Researcher: The target is a Hint domain-containing protein from Pontibacter aydingkolensis, possibly just one domain of it: MENGFQCSSEGTCLVAGTMVKMADGTEKMIEHLVVGDELESYDIATLDKDNESLEYVKNWNVAELQHAPVTAKIKSIEEFPVVGIYDFNSGALQSTADHAHFVYSDGAYRFKQSRDVAVGDALVKVDGTTEEITSIEVLMIKRPVYKIDVEEYDVYCGNGYITHNPIIKGDQPVIP

The starting design is a 65-residue minibinder: MRELIREMERILRSGMPPVEQFFEIERRFKERGKGKEYSDASDEAADLNNPERLNQRVLEYLRRQ

Modelled complex:
């Protein structure tokens, strides 16, 4: 990151070993992705793909999911070491605290950051079905994580689950 | 840095659960532009999945800097 702030659990990242679905139908480990790779993404009805603010993403929701597959090209990839990994369903998906997950919760499809996800929420799969979250553990160990930003669209697929691009969280402290 | 370490010490004494302590302290370091220093300390201190031990080792690391 240009400002040098992002080397922590607050990166919007998934762990090494996450399988990312490519536009051609194959999967690739997140740590092997390169800029320009074409990923499977979705054009999600009513989601404003030009608004990446945390405020917008946290407040958007729909009762019924309408999504169409599209191709999204990777704009940037960053790797960080992080301590503090959210582990959903005993290894099914592992992420940083700030990563936004596409979930079905409280009667609606919405995004929640890892720290806000609760047991009983459900991860949304690429086929539109859901997987109930039955366990959440925070692992206080060091892991490589990857921050993937794609062009034009807001989501991609990790381990079969729809997940969000990096979110702009407003002001970061500027050191004088 | 000395002020952040004093805040950290207070949080560690607060009765807050250790995982929550870790993230609250991280947030305060980031607010002061010291996120990298906290991340470096956490990377060095991490050895077991034990948040209480991790927090103490992070404090010890930061005190030596």
């Amino acid at each position: 990151m240009e400002n040098g702030f992002q080397c922590s659990s607050e990166g919007t990242c998934l762990v090494a070993g996450t399988m990312v679905k490519m536009a051609d139908g194959t999967e690739k480990m997140i740590e092997h992705l390169v800029v320009g790779d074409e990923l499977e993404s979705y054009d999600i009805a009513t989601l404003d793909k030009d608004n990446e603010s945390l405020e917008y993403v946290k407040n958007w929701n729909v009762a019924e999911l309408q999504h169409a597959p599209v191709t999204a090209k990777i704009k940037s990839i960053e790797e960080f070491p992080v301590v503090g990994i959210y582990d959903f369903n005993s290894g099914a998906l592992q992420s940083t605290a700030d990563h936004a997950h596409f979930v079905y919760s409280d009667g609606a499809y919405r995004f929640k950051q890892s720290r806000d996800v609760a047991v009983g929420d459900a991860l949304v799969k690429v086929d539109g079905t859901t997987e109930e979250i039955t366990s959440i553990e925070v692992l206080m160990i060091k892991r490589p994580v990857y921050k993937i930003d794609v062009e034009e669209y807001d989501v991609y697929c990790g381990n079969g689950y729809i997940t969000h691009n990096p979110i702009i969280k407003g002001d970061q402290p500027v050191i004088p | 840095m000395r002020e952040l370490i004093r805040e950290m010490e207070r949080i560690l004494r607060s009765g807050m659960p250790p995982v929550e302590q870790f993230f609250e302290i991280e947030r305060r370091f980031k607010e002061r532009g010291k996120g990298k220093e906290y991340s470096d300390a956490s990377d060095e201190a991490a050895d077991l999945n034990n948040p209480e031990r991790l927090n103490q080792r992070v404090l010890e690391y930061l005190r030596r800097q």

Where does it sit?

Modeller: Every structure and every statement about binding here comes from computation, not measurement. The target offers a largely nonpolar patch around Val83, Tyr86, Val138 and Met140, beside a polar loop from Cys7 to Glu10. The binder's second helix spans both, with Val19, Phe22 and Phe23 on the patch and Glu26 and Lys30 on the loop.

Researcher: Take Val19Ala/Phe23Met/Asp43Asn. On the target, Val19 touches Val138 and Met140; Phe23 touches Ser9, Gly84, Tyr86, Ala97 and Val138; Asp43 touches Pro81 and Lys142.

Modeller: Predicted affinity decreases, and the pose shifts. Ala19 keeps only the target's Met140, and Met23 only Tyr86 and Val138. The thinner packing probably outweighs Asn43's new hydrogen bond to the target's Pro81 backbone.

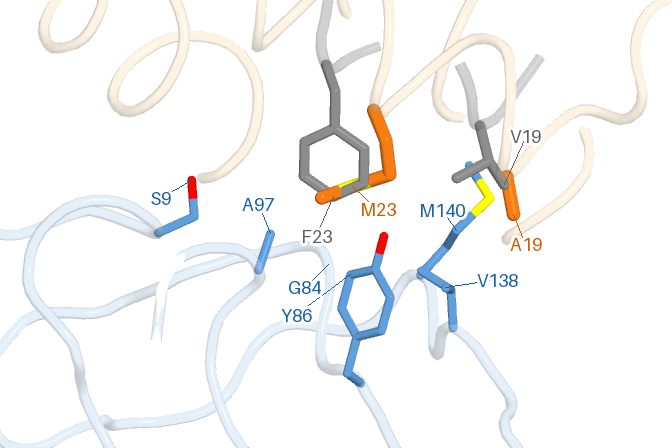
Phe23Met and Val19Ala near the target's Tyr86, Val138 and Met140, with old side chains gray, new ones orange and target residues blue. In every panel, a dashed line is a polar contact in that particular model; the text follows the consensus of the predictions, so the two can differ.

Researcher: And Glu26Asp/Lys30Phe/Leu54Met? Glu26 hydrogen-bonds to the target's Ser9, Lys30 bonds to its Ser8 and pairs with Glu10, and Leu54 rests on its Met140.

Modeller: Predicted affinity decreases sharply, with no reliable placement of the binder. Aspartate has less reach and phenylalanine cannot form lysine's bonds, so the hold on the loop may fail.

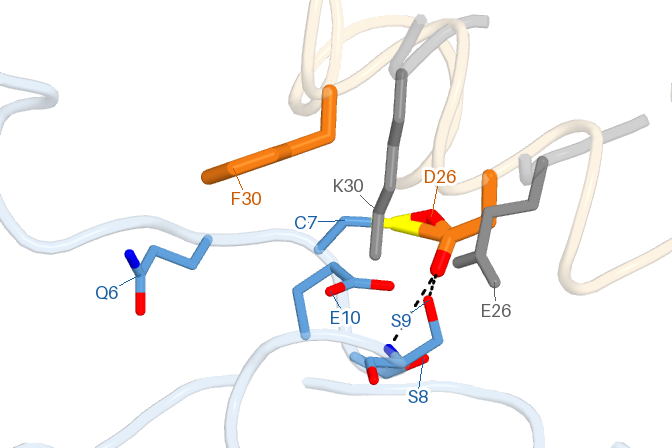
Lys30Phe and Glu26Asp beside the target's Ser8, Ser9 and Glu10.

Researcher: What about Phe22Leu/Arg32His/Leu48Ala? Phe22 lies against the target's Val83 and Met140, Arg32 has no stable partner, and Leu48 grazes its Met140 and Ile141.

Modeller: There is a large decrease in predicted affinity, and the pose is uncertain. Losing the ring at 22 is the likeliest cause, though it is not isolated.

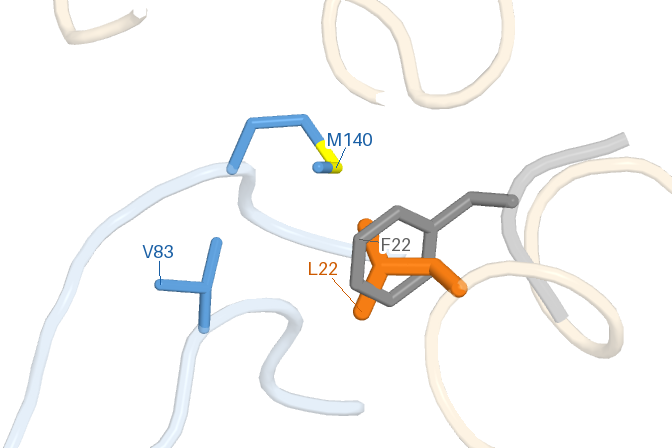
Phe22Leu with the target's Val83 and Met140.

Researcher: Asp47Gly alters a loop residue that has no lasting contact with the target.

Modeller: Predicted affinity increases, making this the best design so far. Gly47 only brushes the target's Met140 and Ile141, which explains little. Glycine may let the loop bend more comfortably.

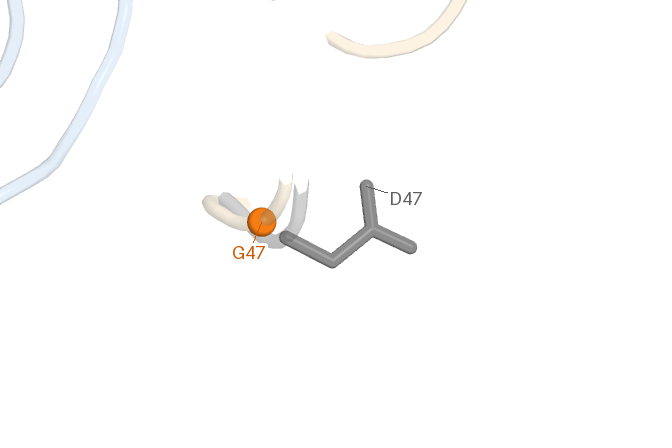
Asp47Gly, with no target residue close enough to draw.

Researcher: Keeping Gly47, what does Glu31Arg do? Glu31 has no regular partner on the target.

Modeller: It decreases predicted affinity. Arg31 finds no partner either, and the contacts offer no clear reason.

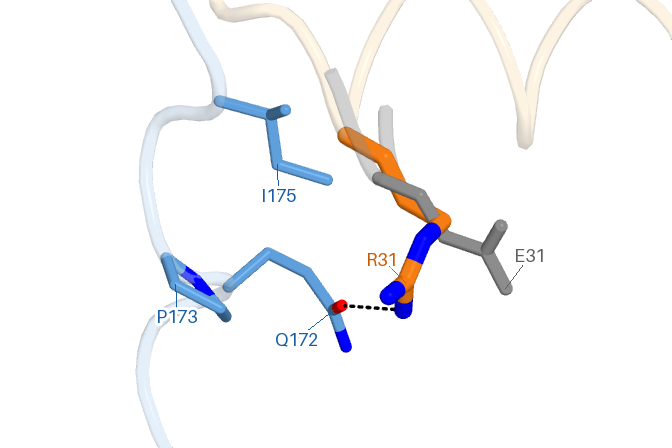
Glu31Arg near the target's Gln172, Pro173 and Ile175.

Researcher: In Ser42Ala/Leu54Phe, the old residues lean on the target's Val83 and Met140, respectively.

Modeller: Predicted affinity decreases steeply. Phe54 reaches both of those residues, but Ala42 nearly leaves Val83, and the binder's Val19 loses Met140. The ring may displace its neighbours in this setting, or the serine may be missed.

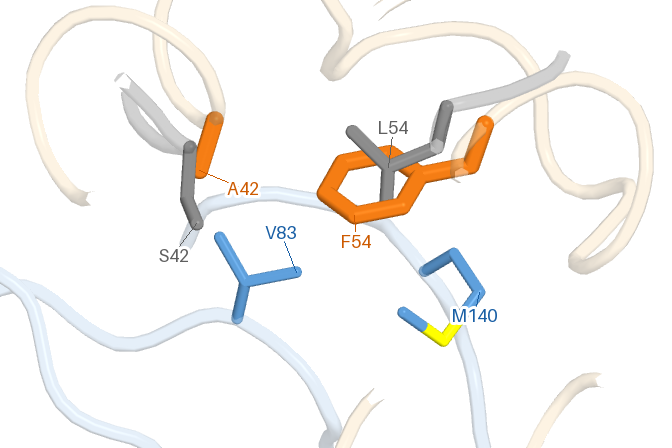
Leu54Phe and Ser42Ala with the target's Val83 and Met140.

Researcher: How does Phe23Leu/Ala46Trp/Leu54Ser fare? On the target, Phe23 covers Tyr86, Ala97 and Val138, Ala46 skims Val83 and Lys142, and Leu54 meets Met140.

Modeller: No trustworthy pose emerges, and predicted affinity decreases greatly. Two packing residues shrink while a bulky one enters the loop, and any of these could be responsible.

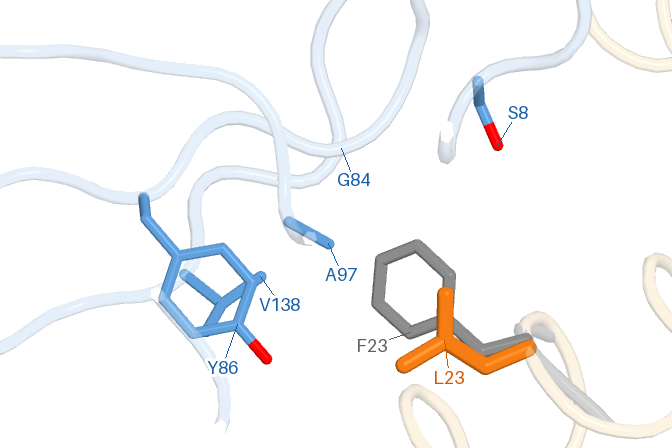
Phe23Leu, overlaid on the earlier design's pose, with the target's Tyr86, Ala97 and Val138.

Researcher: Consider Phe23His/Glu31Arg/Leu54Phe. Phe23 and Leu54 have those same contacts, and Glu31 is still unengaged.

Modeller: Predicted affinity increases, and all three substitutions join the best design so far. The pose shifts: His23 hydrogen-bonds to the target's Ser9 and Tyr86, Phe54 spans its Val83 and Met140, and Arg31 grazes its Phe5. Histidine offers a ring with polar atoms, which plausibly suits the border between patch and loop. The other two substitutions appeared in poorer variants earlier, so their effects may depend on context.

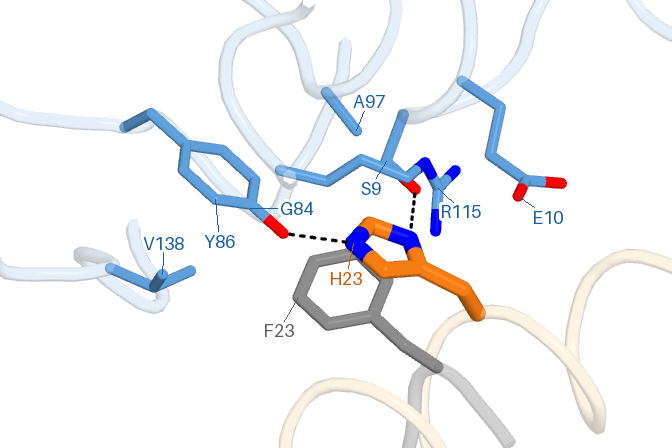
Phe23His among the target's Ser9, Glu10 and Tyr86.

Researcher: From there, Arg31Leu replaces that light touch on the target's Phe5.

Modeller: The decrease in predicted affinity is large. Leu31 just reaches the target's Ile175, while the binder's His23 loses its packing against the target's Ser9 and Glu10. Position 31 may influence how the helix sits, but its own contacts hardly explain so much.

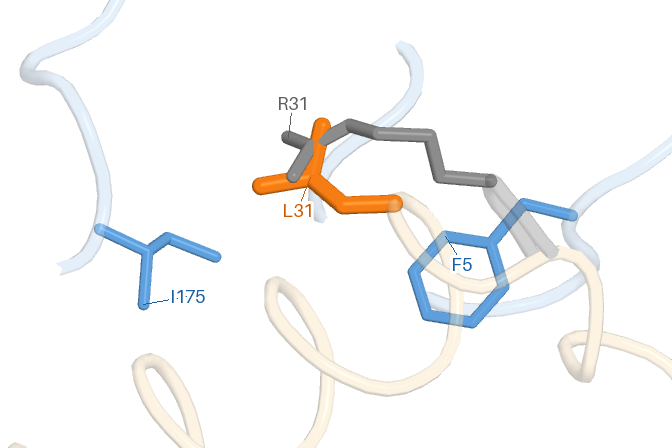
Arg31Leu with the target's Phe5 and Ile175.

Researcher: And Arg10Ile/Phe22His/Phe54Leu? The binder's Arg10 makes no steady contact. Phe22 touches the target's Ser9, Val83, Gly84 and Met140, and Phe54 shares Val83 and Met140.

Modeller: Predicted affinity decreases heavily, and the binder's position becomes doubtful. Replacing both phenylalanines probably leaves too little nonpolar surface against the patch.

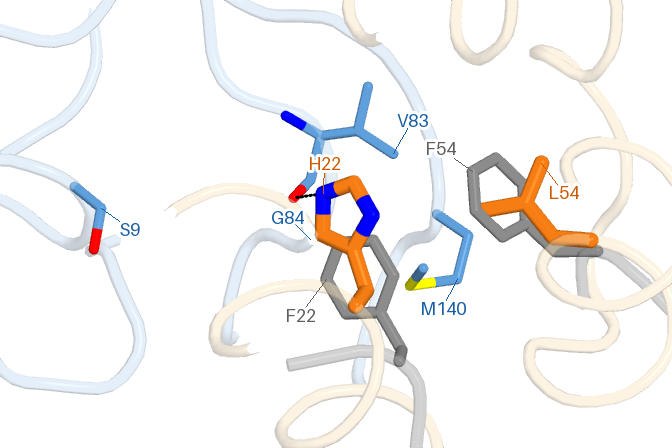
Phe22His and Phe54Leu with the target's Ser9, Val83, Gly84 and Met140.

Researcher: What if Phe22, with those same partners, changes alone through Phe22Trp?

Modeller: Predicted affinity is about unchanged, so Phe22 stays. In a shifted pose, Trp22 contacts the target's Gly84, Val138 and Met140, while the binder's His23 loses its bond to the target's Ser9. A larger ring seems to fit, with gains and losses cancelling.

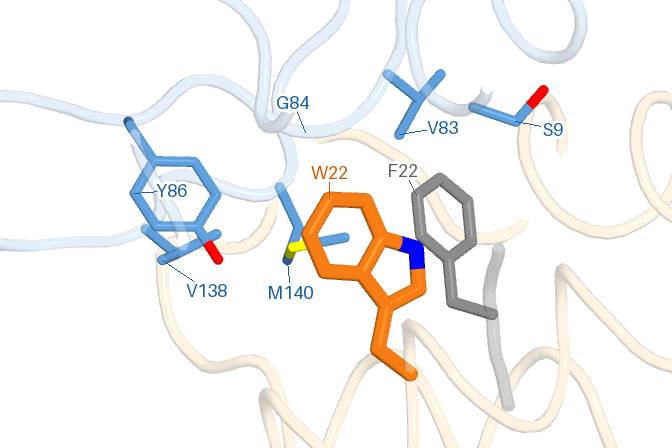
Phe22Trp near the target's Gly84, Val138 and Met140.

Researcher: Phe22Leu/Arg27Ile changes that residue again, along with Arg27, which forms a salt bridge with the target's Glu10 and a hydrogen bond with its Gln172.

Modeller: Predicted affinity decreases markedly, without a dependable pose. Isoleucine can make neither polar interaction, and leucine lacks the broad ring, so both may contribute.

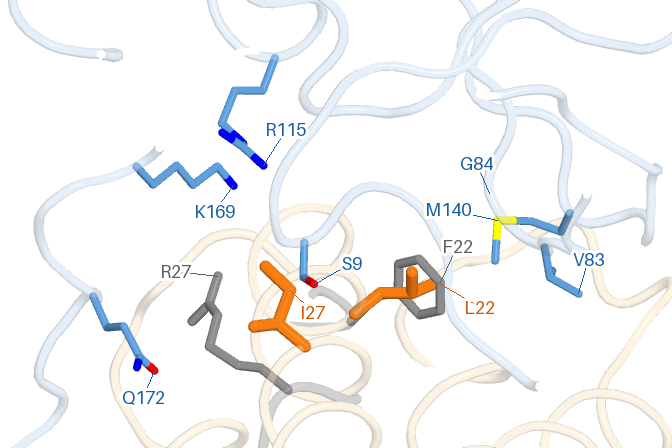
Arg27Ile and Phe22Leu with the target's Val83, Met140 and Gln172.

Researcher: What of His23Phe/Gly47Asp/Asn50Ser? His23 bonds to the target's Ser9 and Tyr86, Gly47 now has a backbone-to-backbone hydrogen bond with its Met140, and Asn50 grazes Met140.

Modeller: This variant decreases predicted affinity. Asp47 retains the backbone bond and Ser50 the faint contact. Phe23 packs against the target's Ser9, Glu10, Tyr86 and Ala97 but cannot make histidine's hydrogen bonds. That may be the cost, although losing Gly47 could matter too.

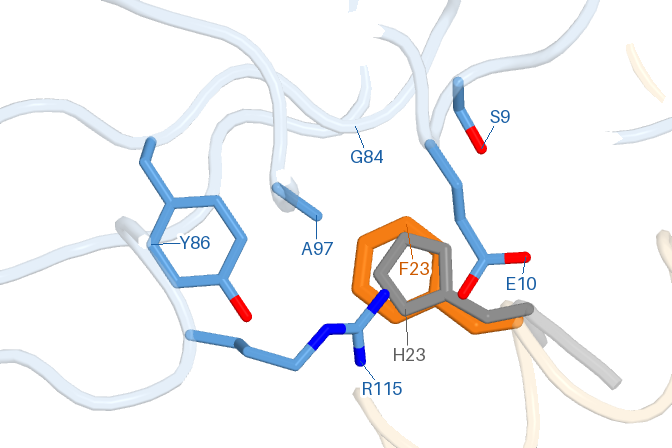
His23Phe among the target's Ser9, Glu10, Tyr86 and Ala97.

Researcher: Take Glu24Gln/Lys30His. Glu24 rests on the target's Ile175, while Lys30 bonds to its Cys7 backbone and touches Ser8.

Modeller: Predicted affinity holds roughly level, and neither substitution is kept. Gln24 lets go of the target and His30 keeps only Ser8, suggesting that the Ile175 contact and the Cys7 bond are dispensable.

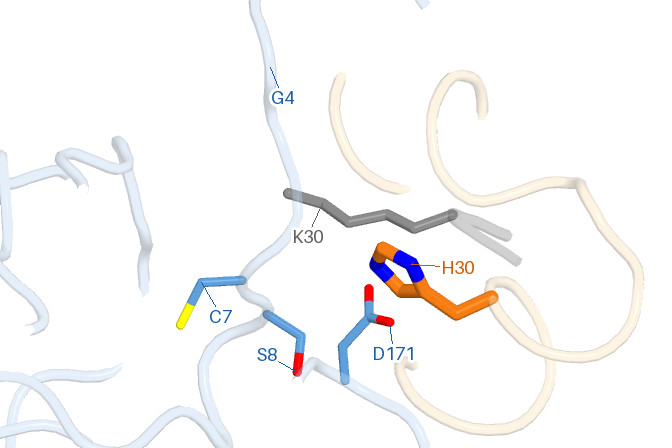
Lys30His beside the target's Cys7 and Ser8.

Researcher: Lys30Gly removes that side chain from the target's Cys7 and Ser8 altogether.

Modeller: Predicted affinity decreases by a wide margin. Gly30 makes no lasting contact, and the binder's His23 loses its bond to the target's Ser9. Since histidine is tolerated, some bulk against the loop may be what counts. Glycine also tends to destabilize helices.

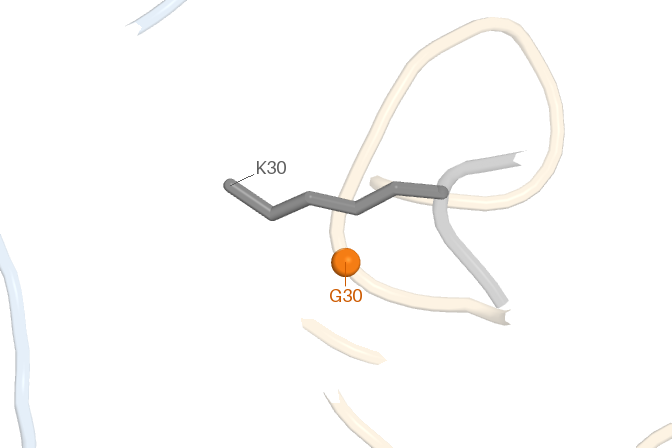
Lys30Gly, with the old binder overlaid on the new pose and no target residue close enough to draw.

Researcher: How about Phe22Leu/Arg31Tyr/Phe54Tyr? Both phenylalanines sit on the target's Val83 and Met140, and Arg31 brushes its Phe5.

Modeller: A large decrease in predicted affinity comes with an unresolved pose. Leu22 is again a suspect, though tyrosine at 54 may push a hydroxyl into nonpolar surroundings, and position 31 is sensitive by itself.

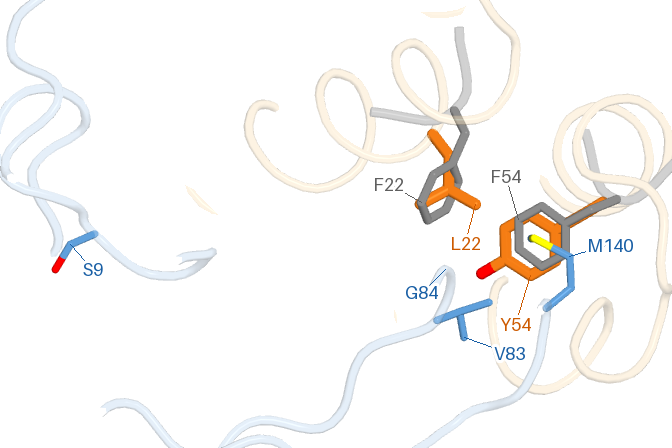
Phe22Leu and Phe54Tyr with the target's Val83, Gly84 and Met140.

Researcher: Leu48Ser/Asn50Ser changes two loop residues that only skim the target's Met140.

Modeller: Predicted affinity increases, and both are kept. The serines touch Met140 just as lightly, so contacts do not explain the gain. Small polar side chains may suit this loop better.

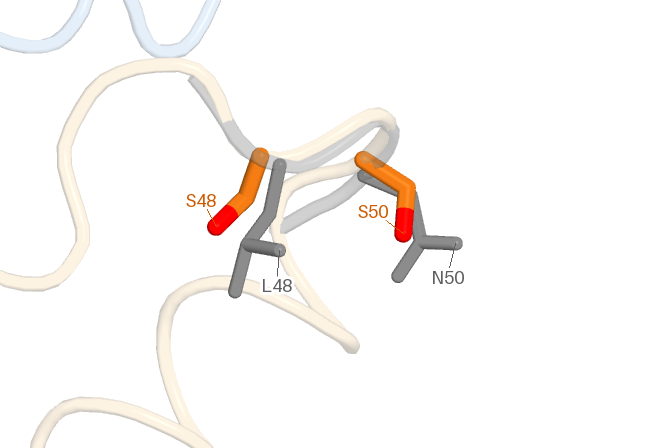
Leu48Ser and Asn50Ser, with no target residue close enough to draw.

Researcher: Which design is best overall?

Modeller: That one, with a confidently modelled interface and a large increase in predicted affinity over the start. It carries Phe23His/Glu31Arg/Asp47Gly/Leu48Ser/Asn50Ser/Leu54Phe: MRELIREMERILRSGMPPVEQFHEIERRFKRRGKGKEYSDASDEAAGSNSPERFNQRVLEYLRRQ

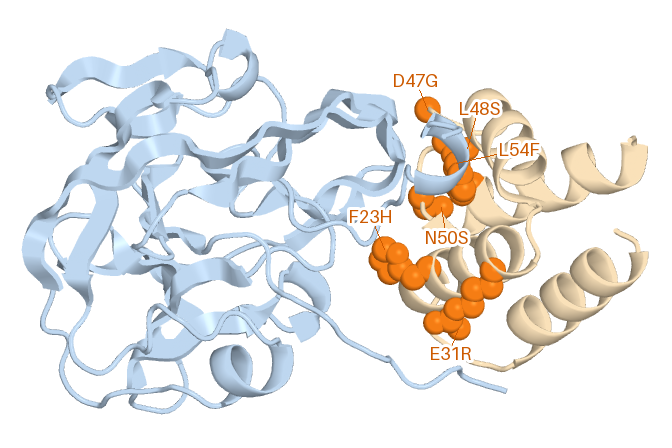
The final complex, with the target pale blue, the binder pale orange and side chains that differ from the start as orange spheres.

Researcher: What does this target want from a binder?

Modeller: The predictions favor nonpolar cover around the target's Val83, Val138 and Met140, supplied by the binder's Val19, Pro51, a large aromatic at 22 and, in the final pose, Phe54. Along the target's polar loop they favor hydrogen bonding and charge pairing: His23 with Ser9 and Tyr86, Glu26 with Ser9, and Arg27 with Glu10. Position 30 accepts lysine or histidine, and the binder's loop does best with Gly47 and serines at 48 and 50.

They argue against glycine at 30 and against leucine in place of Arg31. Leucine or histidine at 22, and loss of the long polar side chains at 26 and 27, also look unfavorable, though those appear only alongside other substitutions.